User: What chemical problem does a binder face on FlhD, the flagellar transcriptional regulator from Thauera?

Model: The site is mostly helical, with leucines and a methionine set among glutamates and arginines. A binder has to cover greasy surface while accommodating charges of both signs. All structures and binding effects here are model predictions, not experimental findings.

User: These are the sequences.

Target: MKNEPFGEEVEELNLLYLMLAQRMLTQDRTSAKFRLKINDAVADVLLSLKPRQVRQLAACNQLLCRLVFDDAERFKALVENRRLEGLTGLHAAIVLASEGEDEAQ

Starting minibinder, 73 residues: SEEEILEDIEERREMFAFLLKTSSNPEAAIQFIRLTVDDIVENAPDEDEESAKYAEKLIKMAEEVIDEFLANQ

Computed backbone of the complex, before any changes:
Amino acid sequence: MKNEPFGEEVEELNLLYLMLAQRMLTQDRTSAKFRLKINDAVADVLLSLKPRQVRQLAACNQLLCRLVFDDAERFKALVENRRLEGLTGLHAAIVLASEGEDEAQ
Amino acid sequence: SEEEILEDIEERREMFAFLLKTSSNPEAAIQFIRLTVDDIVENAPDEDEESAKYAEKLIKMAEEVIDEFLANQ
């Protein structure tokens, strides 16, 4: 793959993502699985990665993480809650409840 | 083994150096590195002498990488 724009930024993001995912799984596996939207098999693979493997995976030419929202209205609602940050926990709870309905995997 | 520990430390050093080199927000990258090291040390499975030596090497390496980065700013 030729060296393209954003190549180092994608690698940086991938590396941060993998490192954070490992930290989250170590601290609270159940919460991490929910937040990362992964199953036990993927969680086990993530936790098994040695630093060299993490570096190699991060250097692939694709983003390893993706935006979890596939519905523009739900994504827009999350943005509105951030603008109203601190106003109500109800809006955040509504968004989380909607996302829970979509995670039937 | 000590060879596995040194290899782990060197690979993590390369990870941290890369994050610092490429980051558009160095202060955030430094904090992320320190938090990562703190979490690794806090979640060590054993409190034996080998784990303490690993934690010491890890902390020392991370601060050296950060200091080298800051010196080259």

Is the E11D candidate worse at binding than the starting design?

Model: No, it is predicted to be better, and becomes the current lead. On binder helix 1, aspartate keeps glutamate's packing on target P51 and R52 and its salt bridges to R52 and R55, and adds packing on R55. Binder E7 loses its bridge to R52. The shorter acid may sit more snugly against the arginines.

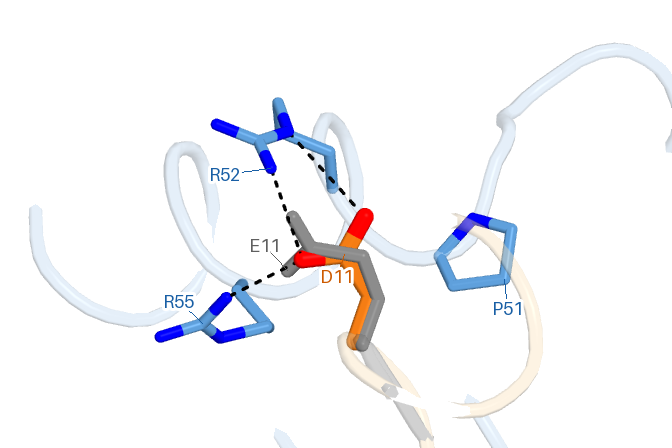
E11D beside target P51, R52 and R55, with the old side chain gray, the new one orange and target residues blue. Each close-up shows one of several predicted models, with close polar atoms joined by dashes; the text counts only contacts that most of the models share.

User: How should K21L rank against the current lead?

Model: Below it, by prediction. The helix 1 lysine forms a salt bridge with target E8, whereas the leucine candidate has no reliable pose. A greasy group may be ill suited to this charged spot.

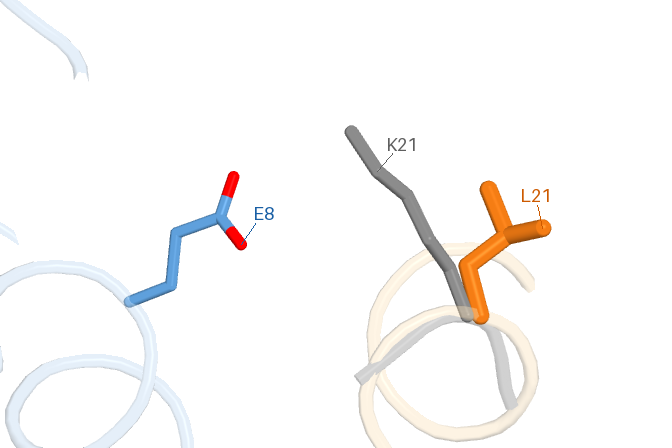
K21L with target E8.

User: What does L19Y do to binding?

Model: Predicted binding becomes much weaker. Binder L19, on helix 1, rests against target L15, L16 and M19. With tyrosine, no convincing complex emerges, perhaps because a bulky ring with a hydroxyl fits this nonpolar patch poorly.

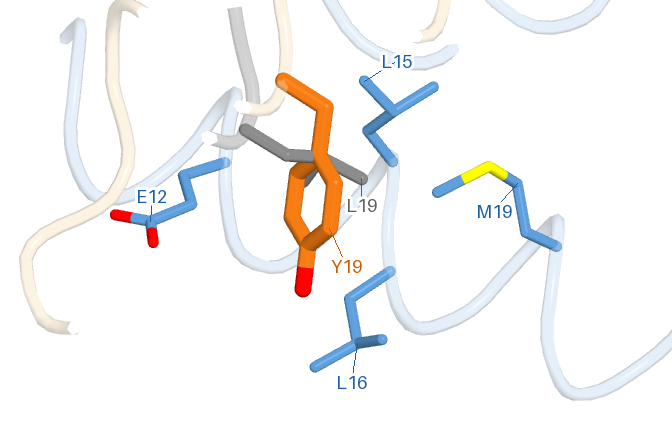
L19Y with target E12, L15, L16 and M19.

User: Is M15E a gain or a loss?

Model: Seemingly a large loss in predicted binding. The helix 1 methionine lies against target L15, M19, P51 and R55, and the glutamate candidate cannot be placed with confidence. Burying a charge there probably costs more than R55 can repay.

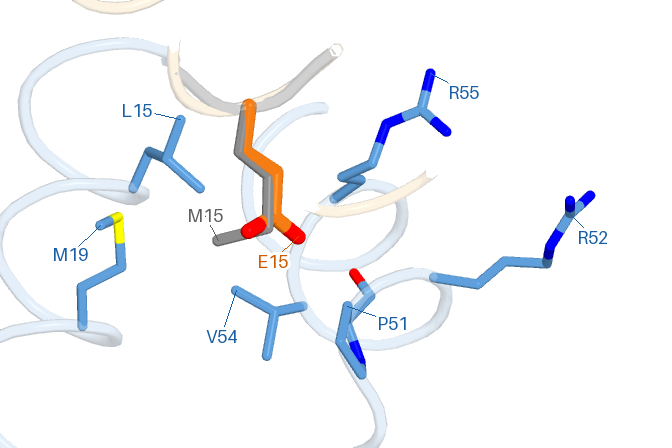
M15E laid onto the earlier design's pose, with target L15, M19, P51, R52, V54 and R55.

User: True or false: F32I would favor binding.

Model: False; it is predicted to disfavor binding strongly. From binder helix 2, the phenylalanine covers target L16, M19 and L20. Isoleucine leaves the pose uncertain, and may lack the reach to span that surface.

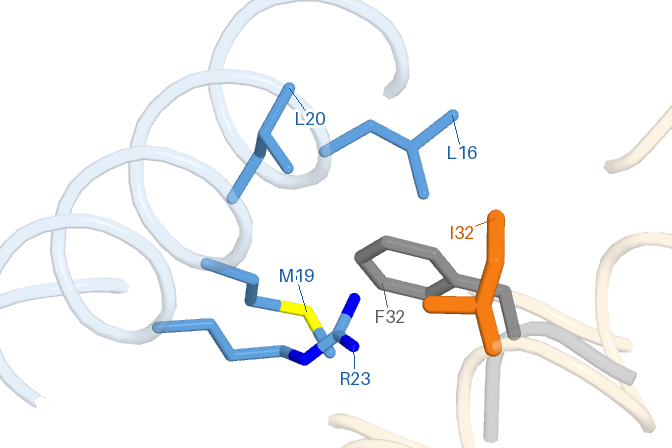
F32I with target L16, M19, L20 and R23.

User: Is M15I worse than the current lead?

Model: No, it is computed to bind better and is carried forward alongside E11D. Isoleucine retains methionine's contacts with target L15, M19, P51 and R55, while binder F18 gains contact with target L15. A less flexible hydrophobic side chain plausibly helps the neighboring packing settle.

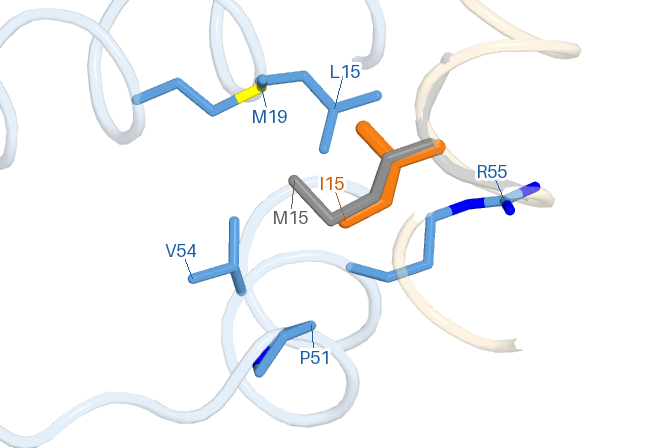
M15I with target L15, M19, P51, V54 and R55.

User: Where does F18L rank?

Model: Far below the current lead in the predictions. The ring, on binder helix 1, lies across target E8, E11, E12 and L15; with leucine there is no dependable pose. Glutamates have nonpolar stems, which a broad ring probably covers better.

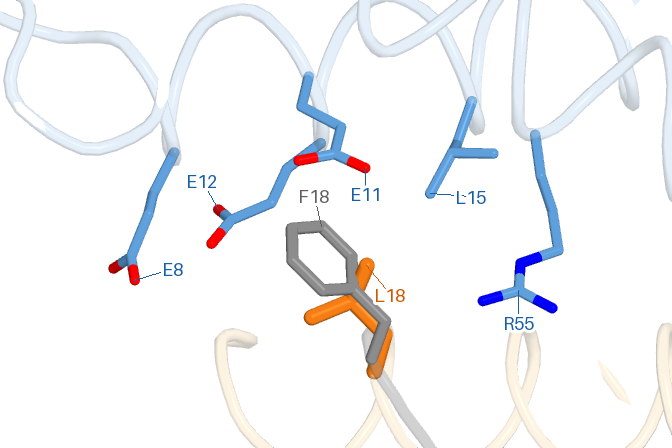
F18L with target E8, E11, E12, L15 and R55.

User: What does F32I do now that the binder carries I15?

Model: Modelled binding becomes weaker. Here phenylalanine touches target L16 and M19, but isoleucine reaches only L16. Binder T36 picks up target M19, yet binder I15 loses it and binder T22 loses target E12. The smaller residue appears to unsettle helix 1 too.

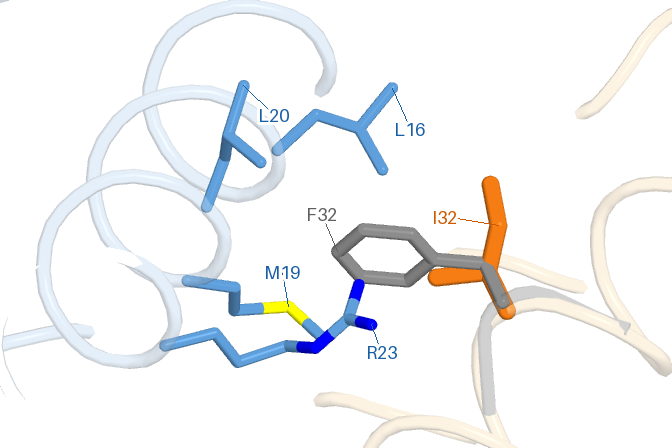
F32I with target L16, M19, L20 and R23.

User: Is F32L a gain or a loss?

Model: A predicted loss. Leucine keeps target M19 but gives up L16. Binder D11, I15 and T36 gain target R55, V54 and M19 respectively, while I15 loses M19 and T36 loses R23. Neither aliphatic replacement seems able to span what the ring does.

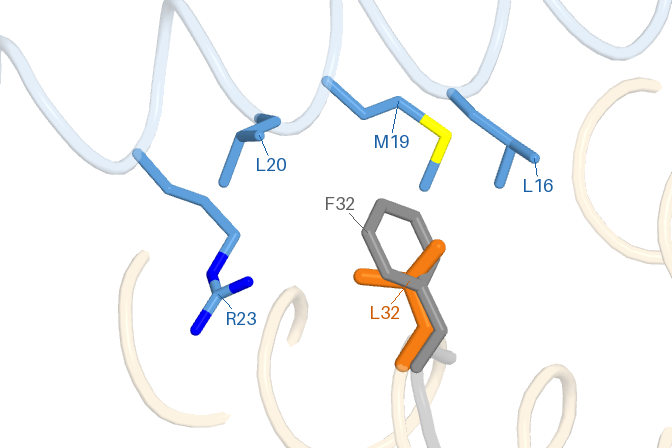
F32L with target L16, M19, L20 and R23.

User: True or false: D11E would favor binding.

Model: False; the reversal is expected to weaken it. Glutamate still touches target P51 and R52 but lacks aspartate's salt bridge to R52 in this background. Since the charge is unchanged, length probably explains the preference.

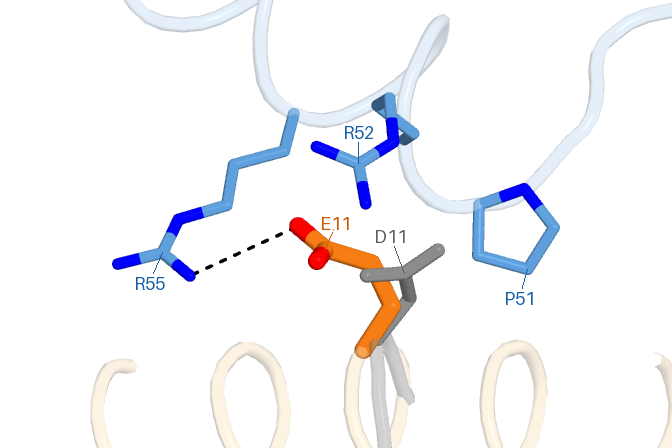
D11E with target P51, R52 and R55.

User: Is D39E worse than the current lead?

Model: Yes, it is predicted to be worse. On binder helix 2, glutamate preserves aspartate's salt bridge to target R23, adding packing on R23 and a hydrogen bond to Q27. These contacts do not explain the decline.

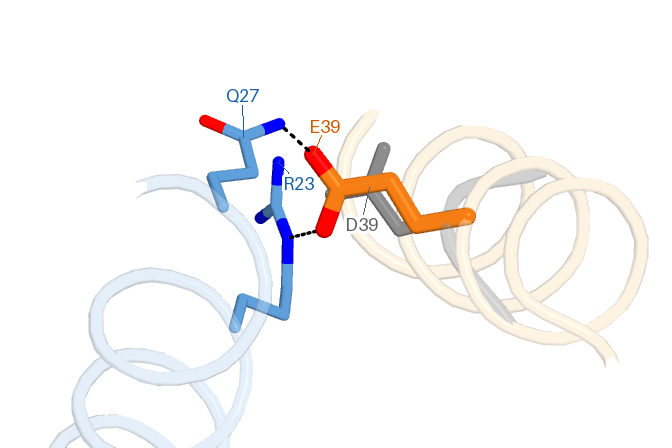
D39E with target R23 and Q27.

User: How does F18S rank?

Model: Far below the current lead, as computed. The ring's contacts with target E8, E11, E12 and L15 give way to an uncertain pose. Serine is polar and leucine greasy, so the shared problem is probably the missing aromatic surface.

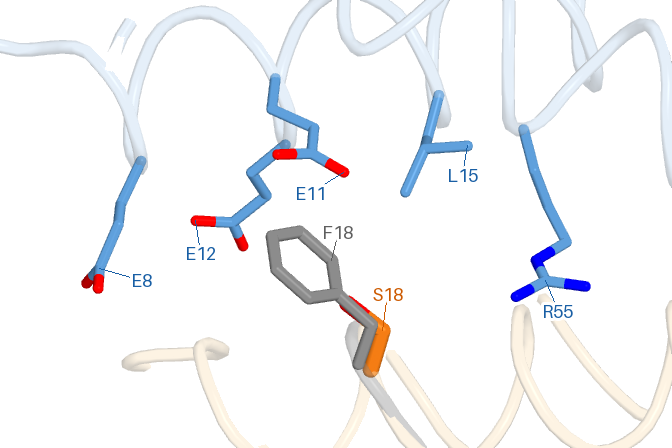
F18S with target E8, E11, E12, L15 and R55.

User: What consequence does R12Y have?

Model: Predicted binding becomes much stronger, making this the current lead. On helix 1, arginine touches only target P51, whereas tyrosine reaches M19 as well. Binder D11 gains packing on target R55, binder L35 meets R23, and binder D39 hydrogen-bonds to T26. Meanwhile binder F16 and L19 lose target M19, and binder T36 loses R23. The ring likely helps by joining neighboring nonpolar surfaces.

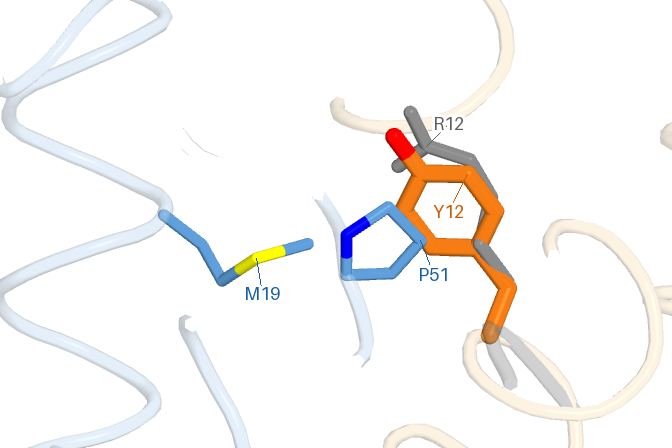
R12Y with target M19 and P51.

User: Is K21E a gain or a loss?

Model: Seemingly a wash for predicted binding, so K21 stays. The lysine now only grazes target E8, and glutamate makes no lasting contact. Taken with K21L, this suggests that polarity matters more here than the sign of the charge.

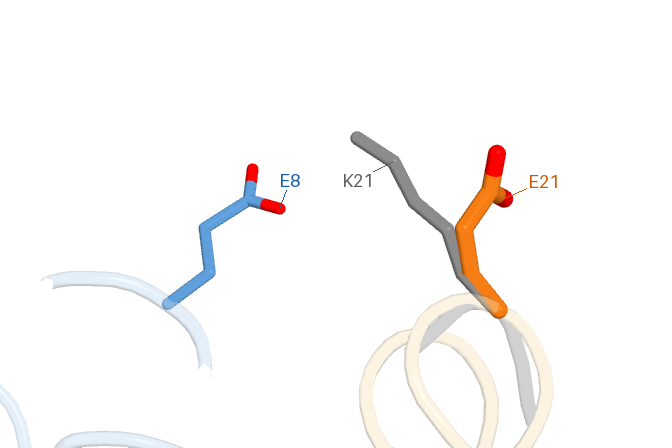
K21E with target E8.

User: True or false: L19D would favor binding.

Model: False; it is computed to disfavor binding heavily. Leucine sits against target L15 and L16, while aspartate yields no trustworthy pose. As with tyrosine, a polar group probably clashes with these greasy surroundings.

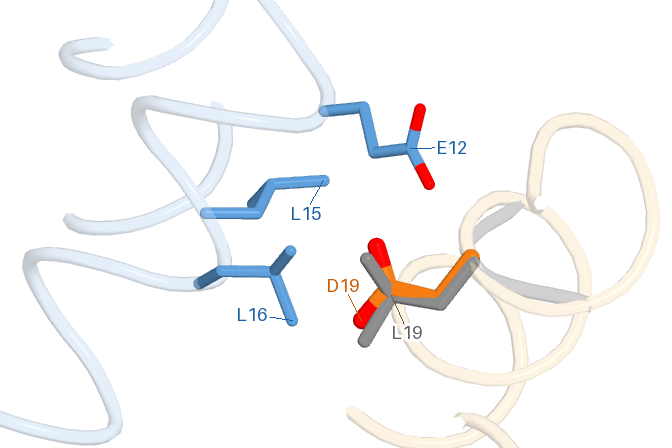
L19D laid onto the earlier design's pose, with target E12, L15 and L16.

User: Is Y12V worse than the current lead?

Model: Yes, far worse in the predictions. Valine keeps target P51 but misses M19. Binder I15, F32 and L35 lose target P51, L20 and R23 respectively. Binder T36 gains packing on R23, D39 a salt bridge to it, and N43 contact with target T26, without making up the loss. Arginine also misses M19, so reaching it seems important.

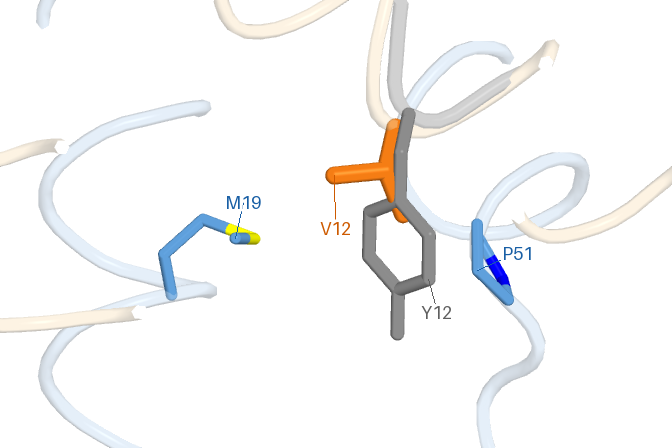
Y12V with target M19 and P51.

User: Which design is best overall?

Model: E11D+R12Y+M15I, which has a confidently modelled interface and is predicted to bind far better than the start.

Final sequence: SEEEILEDIEDYREIFAFLLKTSSNPEAAIQFIRLTVDDIVENAPDEDEESAKYAEKLIKMAEEVIDEFLANQ

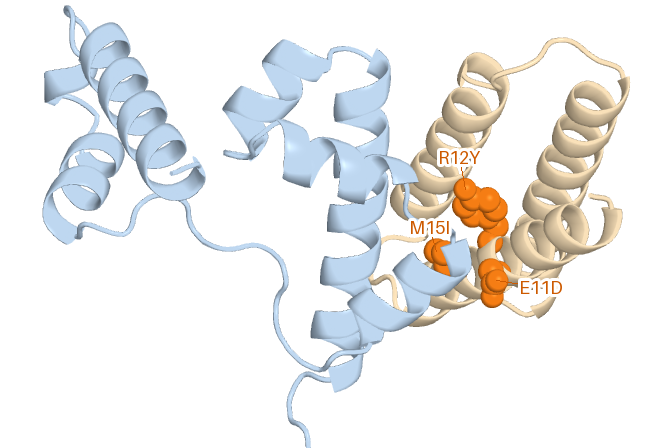
The whole final complex, with the target pale blue, the binder pale orange and side chains that differ from the start as orange spheres.

User: What does this target want from a binder?

Model: The predictions favor a hydrophobic core with polar edges. On binder helix 1, that means tyrosine at 12 spanning target M19 and P51, isoleucine at 15 against target L15, P51, V54 and R55, phenylalanine at 18 over target L15 and the glutamates, and leucine at 19 against target L15 and L16. Helix 2 supplies phenylalanine at 32 over target L16, M19 and L20.

At the edges, they favor aspartate over glutamate at binder 11, facing target R52 and R55, and at binder 39, near target R23 and T26. Binder 21 tolerates either charge. They disfavor leucine at 21, acids at 15 or 19, tyrosine at 19, and smaller replacements for the rings at 12, 18 and 32.